# Exploring a nanobody interface with a DUF4180 protein

The target was a DUF4180 domain-containing protein from bacterial candidate phyla, possibly a single domain of it. The site combined a helical face rich in acidic and aromatic residues with neighboring loops and strands.

Target sequence: MQAIEKNGIRYVSGIKGSKLIEKESDVNLVMEAAYEKDADRAMLYKENLPAEFTKLASGQAGMVLHKFMTYRMKLAVVVDKEDTEKGKFAEMVTEVNMHNNLFHVFTESETAEEWLVKEN

Starting nanobody: EVQLVESGGGLVQAGGSLRLSCAASGSIAGSITLRWYRQAPGKQRELVASITRLGGTKYVDSVKGRFTISRDNAENTLYLQMNSLKPEDTAVYYCWDRKSARPSDQYWGQGTQVTVSS

The predicted pose of the binder on its target:
């Protein structure tokens, strides 16, 4: 993971093409690596996440969200546009983006970064 | 503004133990990382140990197995248990608190002297 600083706020970003999380214990490793880089915010790409992350019934999105919320680490996930257009995952995206202050889903890294480095 | 006050330093014989405390004027529960640094005379300040918000710990190789970092969020206090002390551990020890992802949101204590005699 790479540490990035913008608007005086530091976050860590996953690298495209790298698998970071396949099981629950991997989430703890990612969060610890972010804390070691003095960041409490992360951007992760779909490729960094378990293969069934965008299938809501798999429970993978819920597991990741719960961990990040429990430890109060702000998370932006960048997925493909098609993942947000229909189905149960897209419905979850709508809900979290409206109501959750710690977890949002985006289709572009630029908008994810803007959200991550906002003050509040 | 956070104030950090170290205590527990002193003079100790080689092989002895000390426990350093760092009392914070505010909550440490939300801090990203808490660390101990040390600075020996004529040397640069160096990292000794760190503990993250998740409780993960890291140590410099020279103190592994001898020093233990811990935190008490209820008492807003960071600790360094120092066992099997060596003359090379002689330094001023500083606590450090990283409150947020902002680089400026970090705070230093004033330091406590540890002196290990042979």
């Amino acid at each position: 993971m790479q540490a990035i600083e913008k608007n005086g706020i530091r976050y860590v970003s996953g690298i495209k093409g790298s698998k970071l999380i396949e099981k629950e214990s991997d989430v703890n490793l990612v969060m610890e690596a972010a804390y070691e880089k003095d960041a409490d915010r992360a951007m992760l790409y779909k490729e960094n996440l378990p293969a069934e992350f965008t299938k809501l019934a798999s429970g993978q999105a819920g597991m990741v969200l719960h961990k990040f919320m429990t430890y109060r680490m702000k998370l932006a996930v960048v997925v493909d546009k098609e993942d947000t257009e229909k189905g149960k995952f897209a419905e979850m995206v709508t809900e979290v983006n409206m109501h959750n202050n710690l977890f949002h889903v985006f289709t572009e890294s630029e908008t994810a970064e803007e959200w991550l480095v906002k003050e509040n | 503004e956070v104030q950090l006050v170290e205590s527990g330093g002193g003079l100790v014989q080689a092989g002895g133990s000390l426990r350093l405390s760092c009392a914070a004027s505010g909550s440490i529960a939300g801090s990203i990382t808490l660390r101990w640094y040390r600075q020996a005379p004529g040397k640069q300040r160096e990292l000794v140990a760190s503990i993250t918000r998740l409780g993960g710990t890291k140590y410099v190789d020279s103190v592994k197995g001898r020093f233990t970092i811990s935190r008490d969020n209820a008492e807003n206090t960071l600790y360094l248990q120092m066992n099997s002390l060596k003359p090379e551990d002689t330094a001023v020890y500083y606590c450090w608190d990283r409150k947020s992802a902002r680089p400026s949101d970090q705070y230093w204590g004033q330091g406590t002297q540890v002196t290990v005699s042979s």

All structures and effects on binding were computed, not measured. Numbering is sequential along each chain, with no antibody scheme, and residues belong to the nanobody unless marked as the target's. Each variant was built on the current lead, initially the starting nanobody.

## G30R, T33V, R53Y

In CDR1, Gly30 had no steady contact, while Thr33 hydrogen-bonded to the backbone of target Tyr35. Arg53 in CDR2 formed a salt bridge with target Asp40 and hydrogen bonds with target Tyr35, Tyr71 and Arg72. The calculation disfavored this variant. It could not be placed confidently, perhaps because tyrosine cannot reproduce arginine's flexible, charged reach.

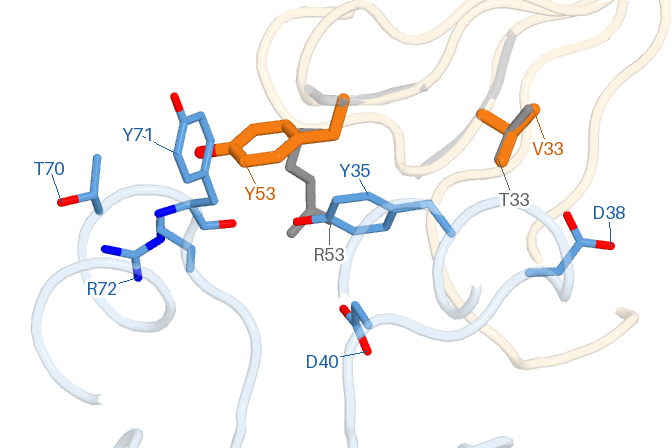
R53Y and T33V overlaid on the lead's pose near target Tyr35 and Asp40, with old side chains gray, new ones orange and target residues blue. In every panel, a dashed line is a polar contact in that particular model; a bond that most other predictions lack is treated as absent in the text.

## R35F, R98P, R102L

Arg35 in CDR1 and Arg98 in CDR3 both paired with target Asp38, and Arg102 with target Glu119. Predicted binding was weaker. No reliable pose emerged, plausibly because uncharged replacements left these acids without their partners.

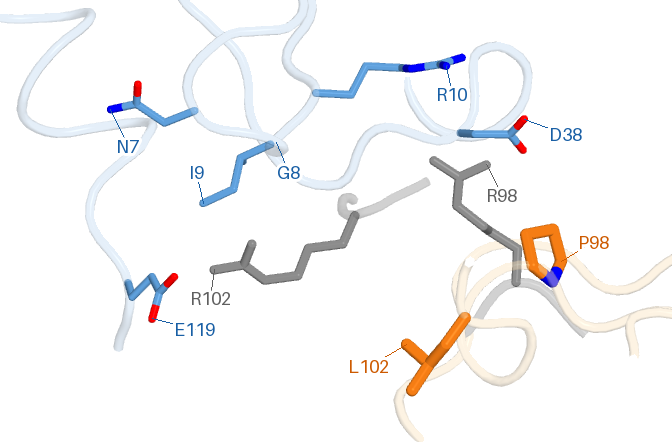
R98P and R102L overlaid near target Asp38 and Glu119.

## I32Y, K58R, A101P, R102L

Ile32 rested against target Tyr35 and the target's Asp38–Asp40 loop, while Ala101 shared a backbone hydrogen bond with target Arg10. Lys58 and Arg102 paired with target Glu36 and Glu119, respectively. The variant came out behind in the prediction, its placement uncertain. Proline lacks a backbone NH and may have disturbed the pairing, though any of these mutations could have contributed.

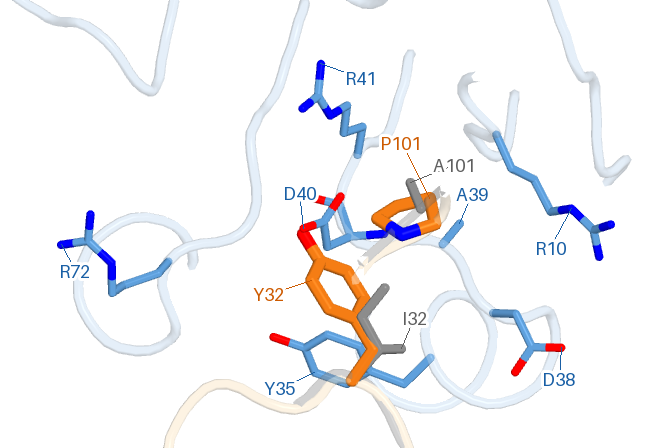
A101P and I32Y overlaid near target Arg10 and Tyr35.

## R53A, G56S

Within CDR2, Arg53 lay against target Tyr35, and the Gly56 backbone hydrogen-bonded to target Glu32. The mutations were predicted to destabilize the complex. The new contacts were unclear, but alanine probably could not reach arginine's partners, and serine may have restricted a backbone shape available to glycine.

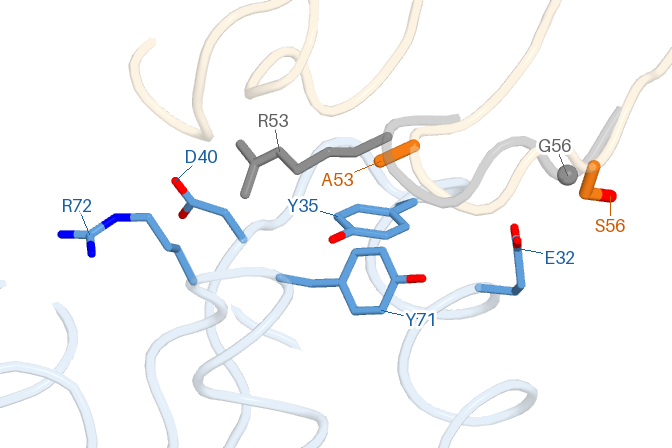
R53A and G56S with target Glu32, Tyr35 and Asp40.

## I32R, R53H, A101K

Ile32 and Arg53 both touched target Tyr35 and Asp40, and Ala101 met target Arg10. This combination was disfavored by the calculation, and the starting nanobody remained the current lead. Without a dependable pose, crowding by the long, charged replacements at 32 and 101 is only a possible explanation.

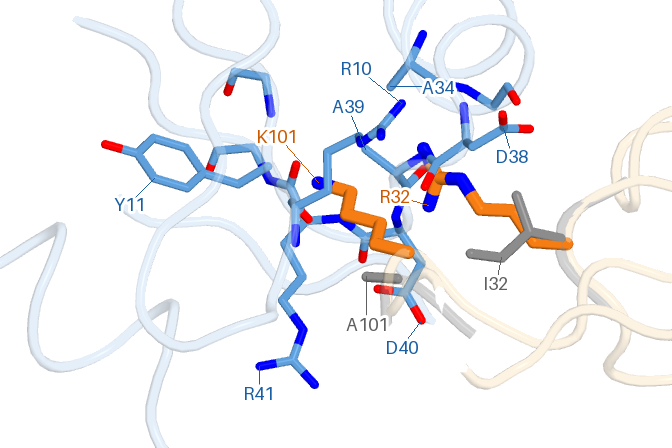
A101K and I32R overlaid near target Arg10, Tyr35 and Asp40.

## G30R, W96H, R98K, P103L

Gly30 lacked a steady partner, and Trp96 only grazed target Asp38. Arg98 paired with that aspartate but sat near the positive target Arg10, while Pro103 touched target Glu5. Predicted binding was stronger, and all four mutations entered the current lead.

Leu103 contacted target Glu5 and Gly8 and gained a backbone hydrogen bond to the latter, plausibly because replacing proline supplied an NH. Lys98 still touched target Asp38, losing both the salt bridge and the close approach to a like charge. Arg30 leaned on target Arg72 despite their matching charges, His96 had no steady contact, and Ala101 lost its packing against target Arg10. The new bond and reduced repulsion at 98 may have helped, but neither was isolated.

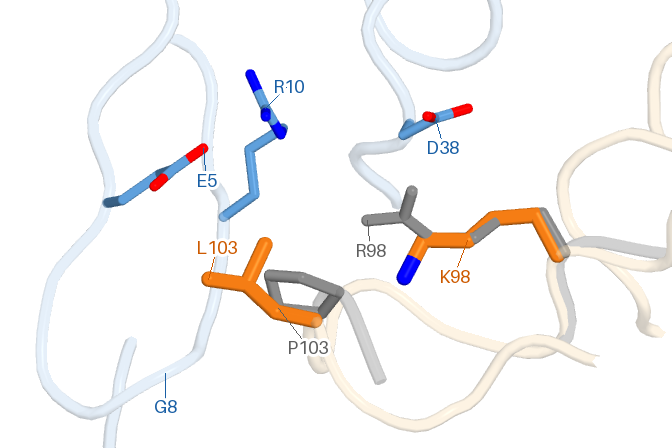
P103L and R98K with target Glu5, Gly8, Arg10 and Asp38.

## R30D, T33E, L54H, G56H

Arg30 touched target Arg72, while Thr33 and Gly56 hydrogen-bonded to the target helix. Leu54 nestled among target Met31, Glu32, Tyr35 and Tyr71. The variant came out far behind in the prediction, with no trustworthy pose. Added acids may have been repelled by the acidic site, and histidine probably suited leucine's largely nonpolar contacts poorly.

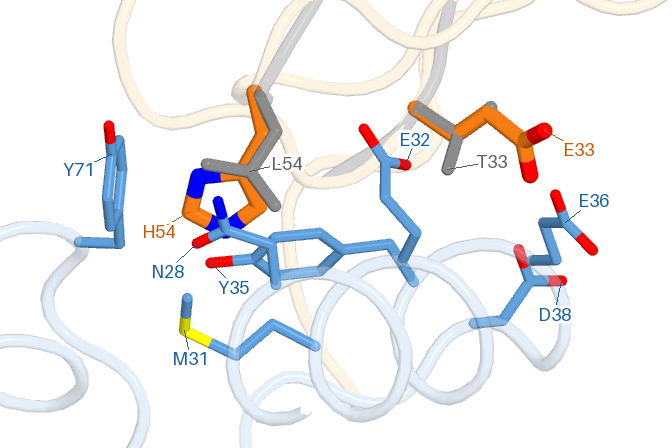
L54H and T33E overlaid near target Met31, Tyr35 and Glu36.

## R35S, L54N, R102K

Arg35 and Arg102 formed salt bridges with target Asp38 and Glu119, and Leu54 covered the patch around target Tyr35. The calculation strongly disfavored these mutations. The geometry was unresolved, but losing a charge at 35 and hydrophobic packing at 54 could both have been costly.

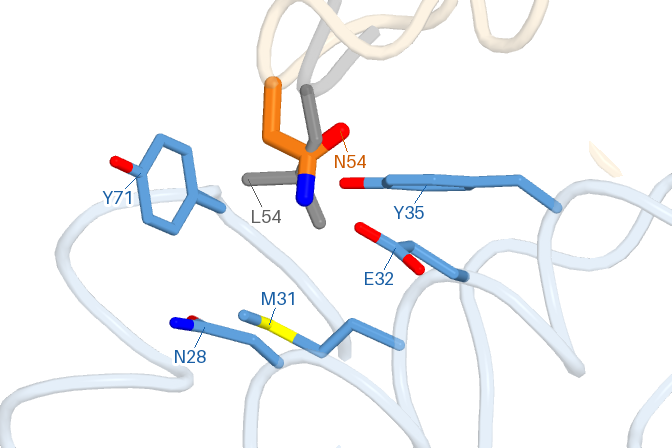
L54N with target Met31, Tyr35 and Tyr71.

## R35L, G55Y, K58F, S100G

Arg35 and Lys58 paired with target Asp38 and Glu36. Gly55 brushed target Glu32, and Ser100 skimmed target Asp38 and Asp40. Predicted binding was much weaker. No convincing arrangement emerged, possibly because hydrophobic side chains now faced carboxylates, which prefer water or polar partners.

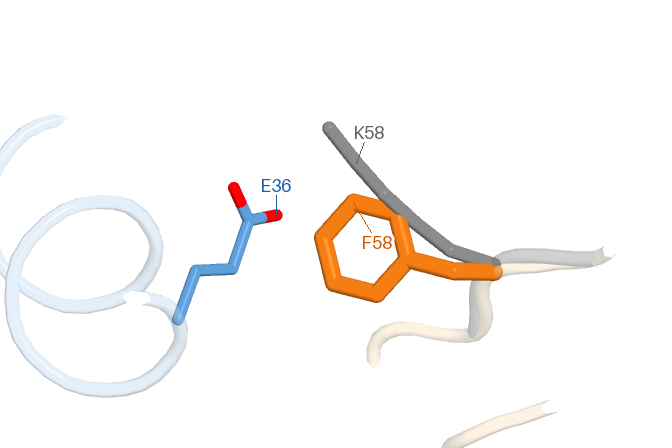
K58F overlaid near target Glu36.

## T52S, R53K, L54I

These adjacent CDR2 residues all touched target Tyr35. Thr52 also hydrogen-bonded to target Glu32, Arg53 paired with target Asp40, and Leu54 reached target Met31. The mutations were predicted to stabilize the complex and were carried forward.

Ser52 kept its hydrogen bond. Lys53 retained packing against target Tyr35 and a bond to the target Tyr71 backbone but lost the salt bridge, and Ile54 no longer reached target Met31. Arg30 and Ile32 also lost some packing. However, Ala101 gained contacts with target Arg10 and Ala39 and a backbone hydrogen bond to target Asp40. A slimmer CDR2 may therefore have let CDR3 settle more closely.

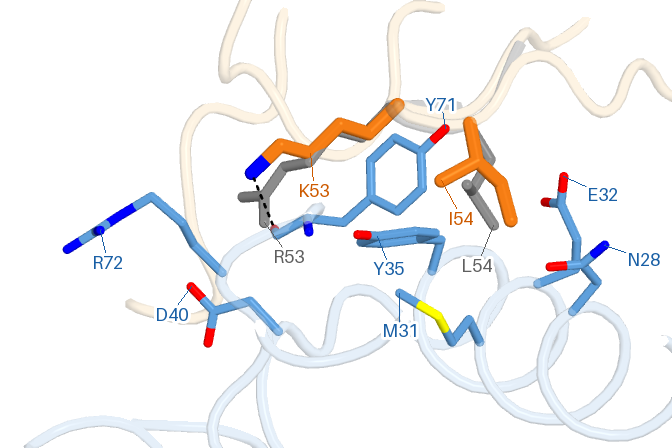
L54I and R53K with target Tyr35, Asp40 and Tyr71.

## R30L, I54V

Arg30 now had no steady partner, while Ile54 lay against target Glu32, Tyr35 and Tyr71. This pair came out behind in the prediction. Leu30 remained unengaged and Val54 kept the same partners, so the contacts did not explain the result. The smaller valine may have filled the space less well.

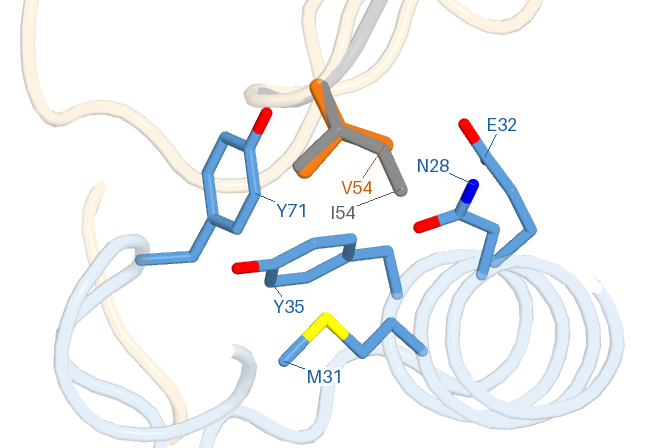
I54V with target Glu32, Tyr35 and Tyr71.

## I54L, S100R

Ile54 sat against the target's tyrosines, and Ser100 scarcely met its acidic loop. The variant was disfavored by the calculation. Leu54 regained target Met31, and Ile32 exchanged target Ala39 for target Asp40. Arg100 formed a salt bridge with target Glu119 but approached target Arg41, whose repulsion may have outweighed the gains.

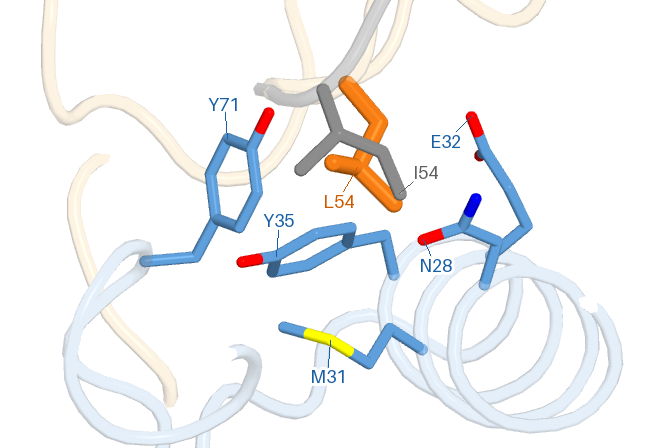
I54L with target Met31, Tyr35 and Tyr71.

## K53Y, G56P, A101V, R102L

Lys53 and Gly56 hydrogen-bonded to target Tyr71 and Glu32, respectively. Ala101 fitted against target Arg10, Ala39 and Asp40, and Arg102 paired with target Glu119. The mutations were predicted to destabilize the complex greatly. Placement was uncertain, but proline may have broken the backbone bond at 56 while valine crowded position 101.

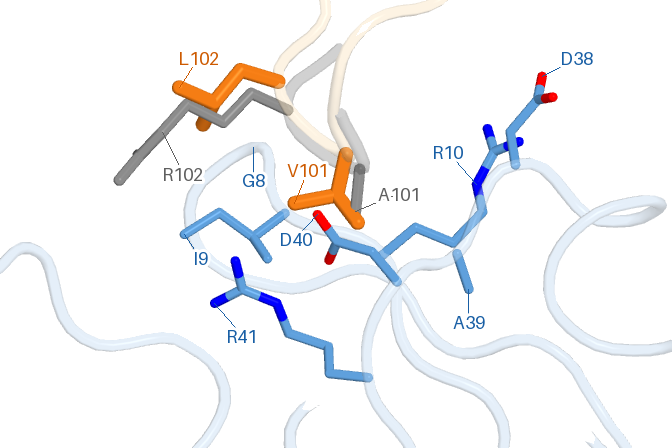
A101V and R102L overlaid near target Ile9, Arg10 and Asp40.

## T33V, S52T

Thr33 hydrogen-bonded to the backbone of target Tyr35, and Ser52 to target Glu32. The calculation favored this variant, which became the current lead.

Val33 made only glancing contacts, whereas Thr52 kept its hydrogen bond and packed against target Glu32, Tyr35 and Glu36. Ile32 regained target Asp40, and target Glu36 traded its salt bridge with Lys58 for a hydrogen bond with Ser50. Threonine's extra methyl may have improved the fit, though the two effects were not separated. T33V had earlier appeared in a disfavored combination, a reminder that a group's outcome need not apply to each member.

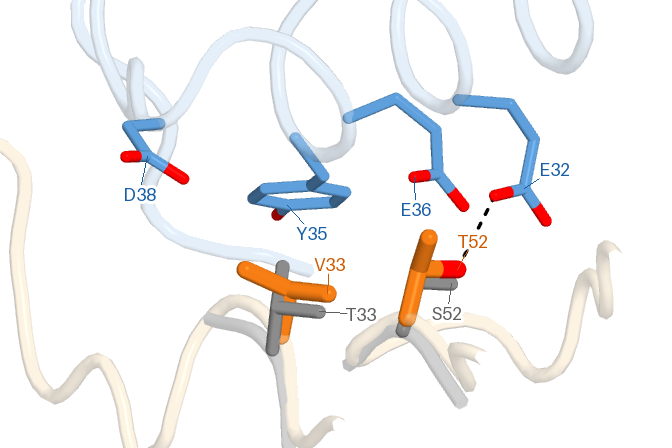
S52T and T33V with target Glu32, Tyr35 and Glu36.

## S50T, G56E, S100N, A101V

Ser50 and Gly56 bonded to target Glu36 and Glu32. Ser100 lightly touched the target's acidic loop, where Ala101 sat closely. Predicted binding became far weaker, and no pose was reliable. Glutamate beside target Glu32 may have caused repulsion, and a larger residue at 101 again accompanied a loss.

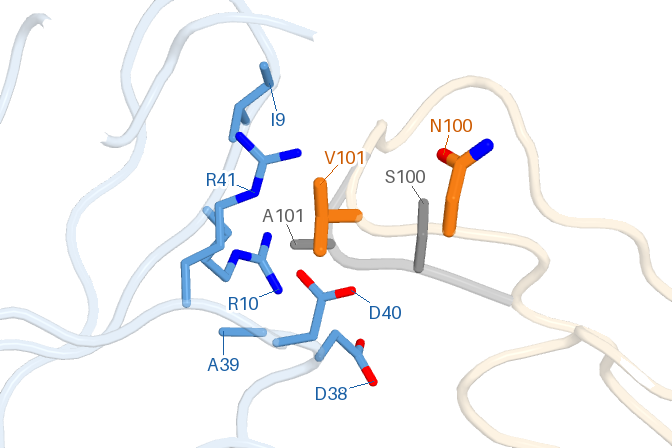
A101V and S100N with target Arg10, Asp38 and Asp40.

## I32T, V33G, G55E, L103Y

Ile32 spanned target Tyr35 and the acidic loop, Val33 and Gly55 grazed the helix, and Leu103 met target Glu5 and Gly8. This variant fell well behind in the prediction. Its contacts could not be assigned confidently, but shrinking the CDR1 side chains may have cost packing, while Glu55 added charge of the same sign as the helix.

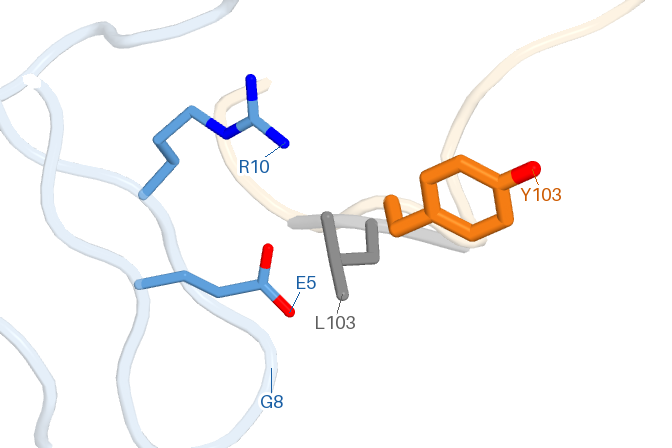
L103Y overlaid near target Glu5, Gly8 and Arg10.

## I32R, K98R, L103M

Ile32 and Lys98 both touched target Asp38, and Leu103 bonded to the target Gly8 backbone. The combination was heavily disfavored by the calculation and had no settled pose. Arginine may have fitted poorly at 32 and revived repulsion from target Arg10 at 98.

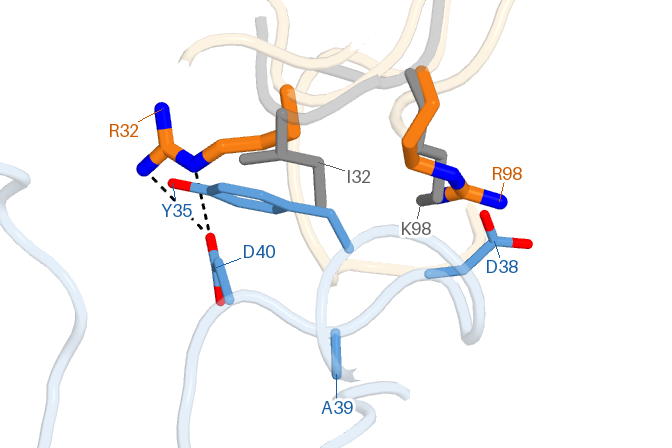
I32R and K98R with target Tyr35, Asp38 and Asp40.

## The final design and the target's preferences

The best design was the lead obtained with T33V and S52T. It differed from the start by G30R, T33V, R53K, L54I, W96H, R98K and P103L, with a confidently modelled interface and much stronger predicted binding.

Final nanobody: EVQLVESGGGLVQAGGSLRLSCAASGSIARSIVLRWYRQAPGKQRELVASITKIGGTKYVDSVKGRFTISRDNAENTLYLQMNSLKPEDTAVYYCHDKKSARLSDQYWGQGTQVTVSS

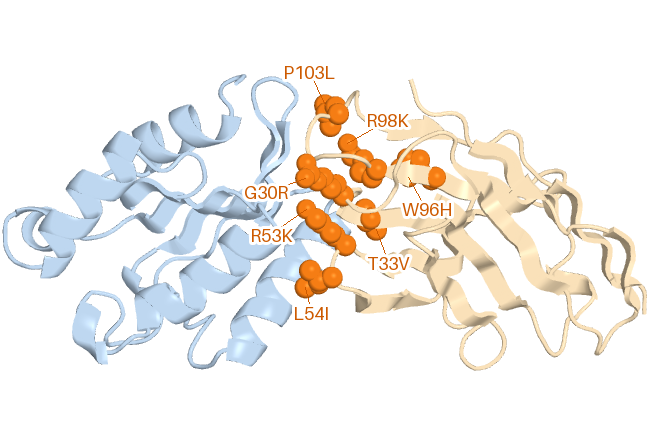
The final complex, with the target pale blue, the nanobody pale orange and side chains that differ from the start as orange spheres.

Around target Tyr35, the predictions favored branched side chains that pack closely: Ile32, Ile54 and Thr52, whose hydroxyl could also serve target Glu32. They favored a flexible, positive residue at 53, although its salt bridge was dispensable. The target's acids were met by positive or polar partners, with Arg35 and Lys98 at target Asp38, Ser50 and Lys58 at target Glu36, and Arg102 at target Glu119. Backbone hydrogen bonds came from the small Gly56 and Ala101, and from leucine in place of proline at 103.

The predictions disfavored combinations that added acidic residues, replaced Ile32, Arg35 or Arg102, put polar groups at 54, or enlarged 56 or 101. Positive charge also appeared less useful near target Arg10 or Arg41. Because every variant carried several mutations, these preferences are inferred from patterns across combinations.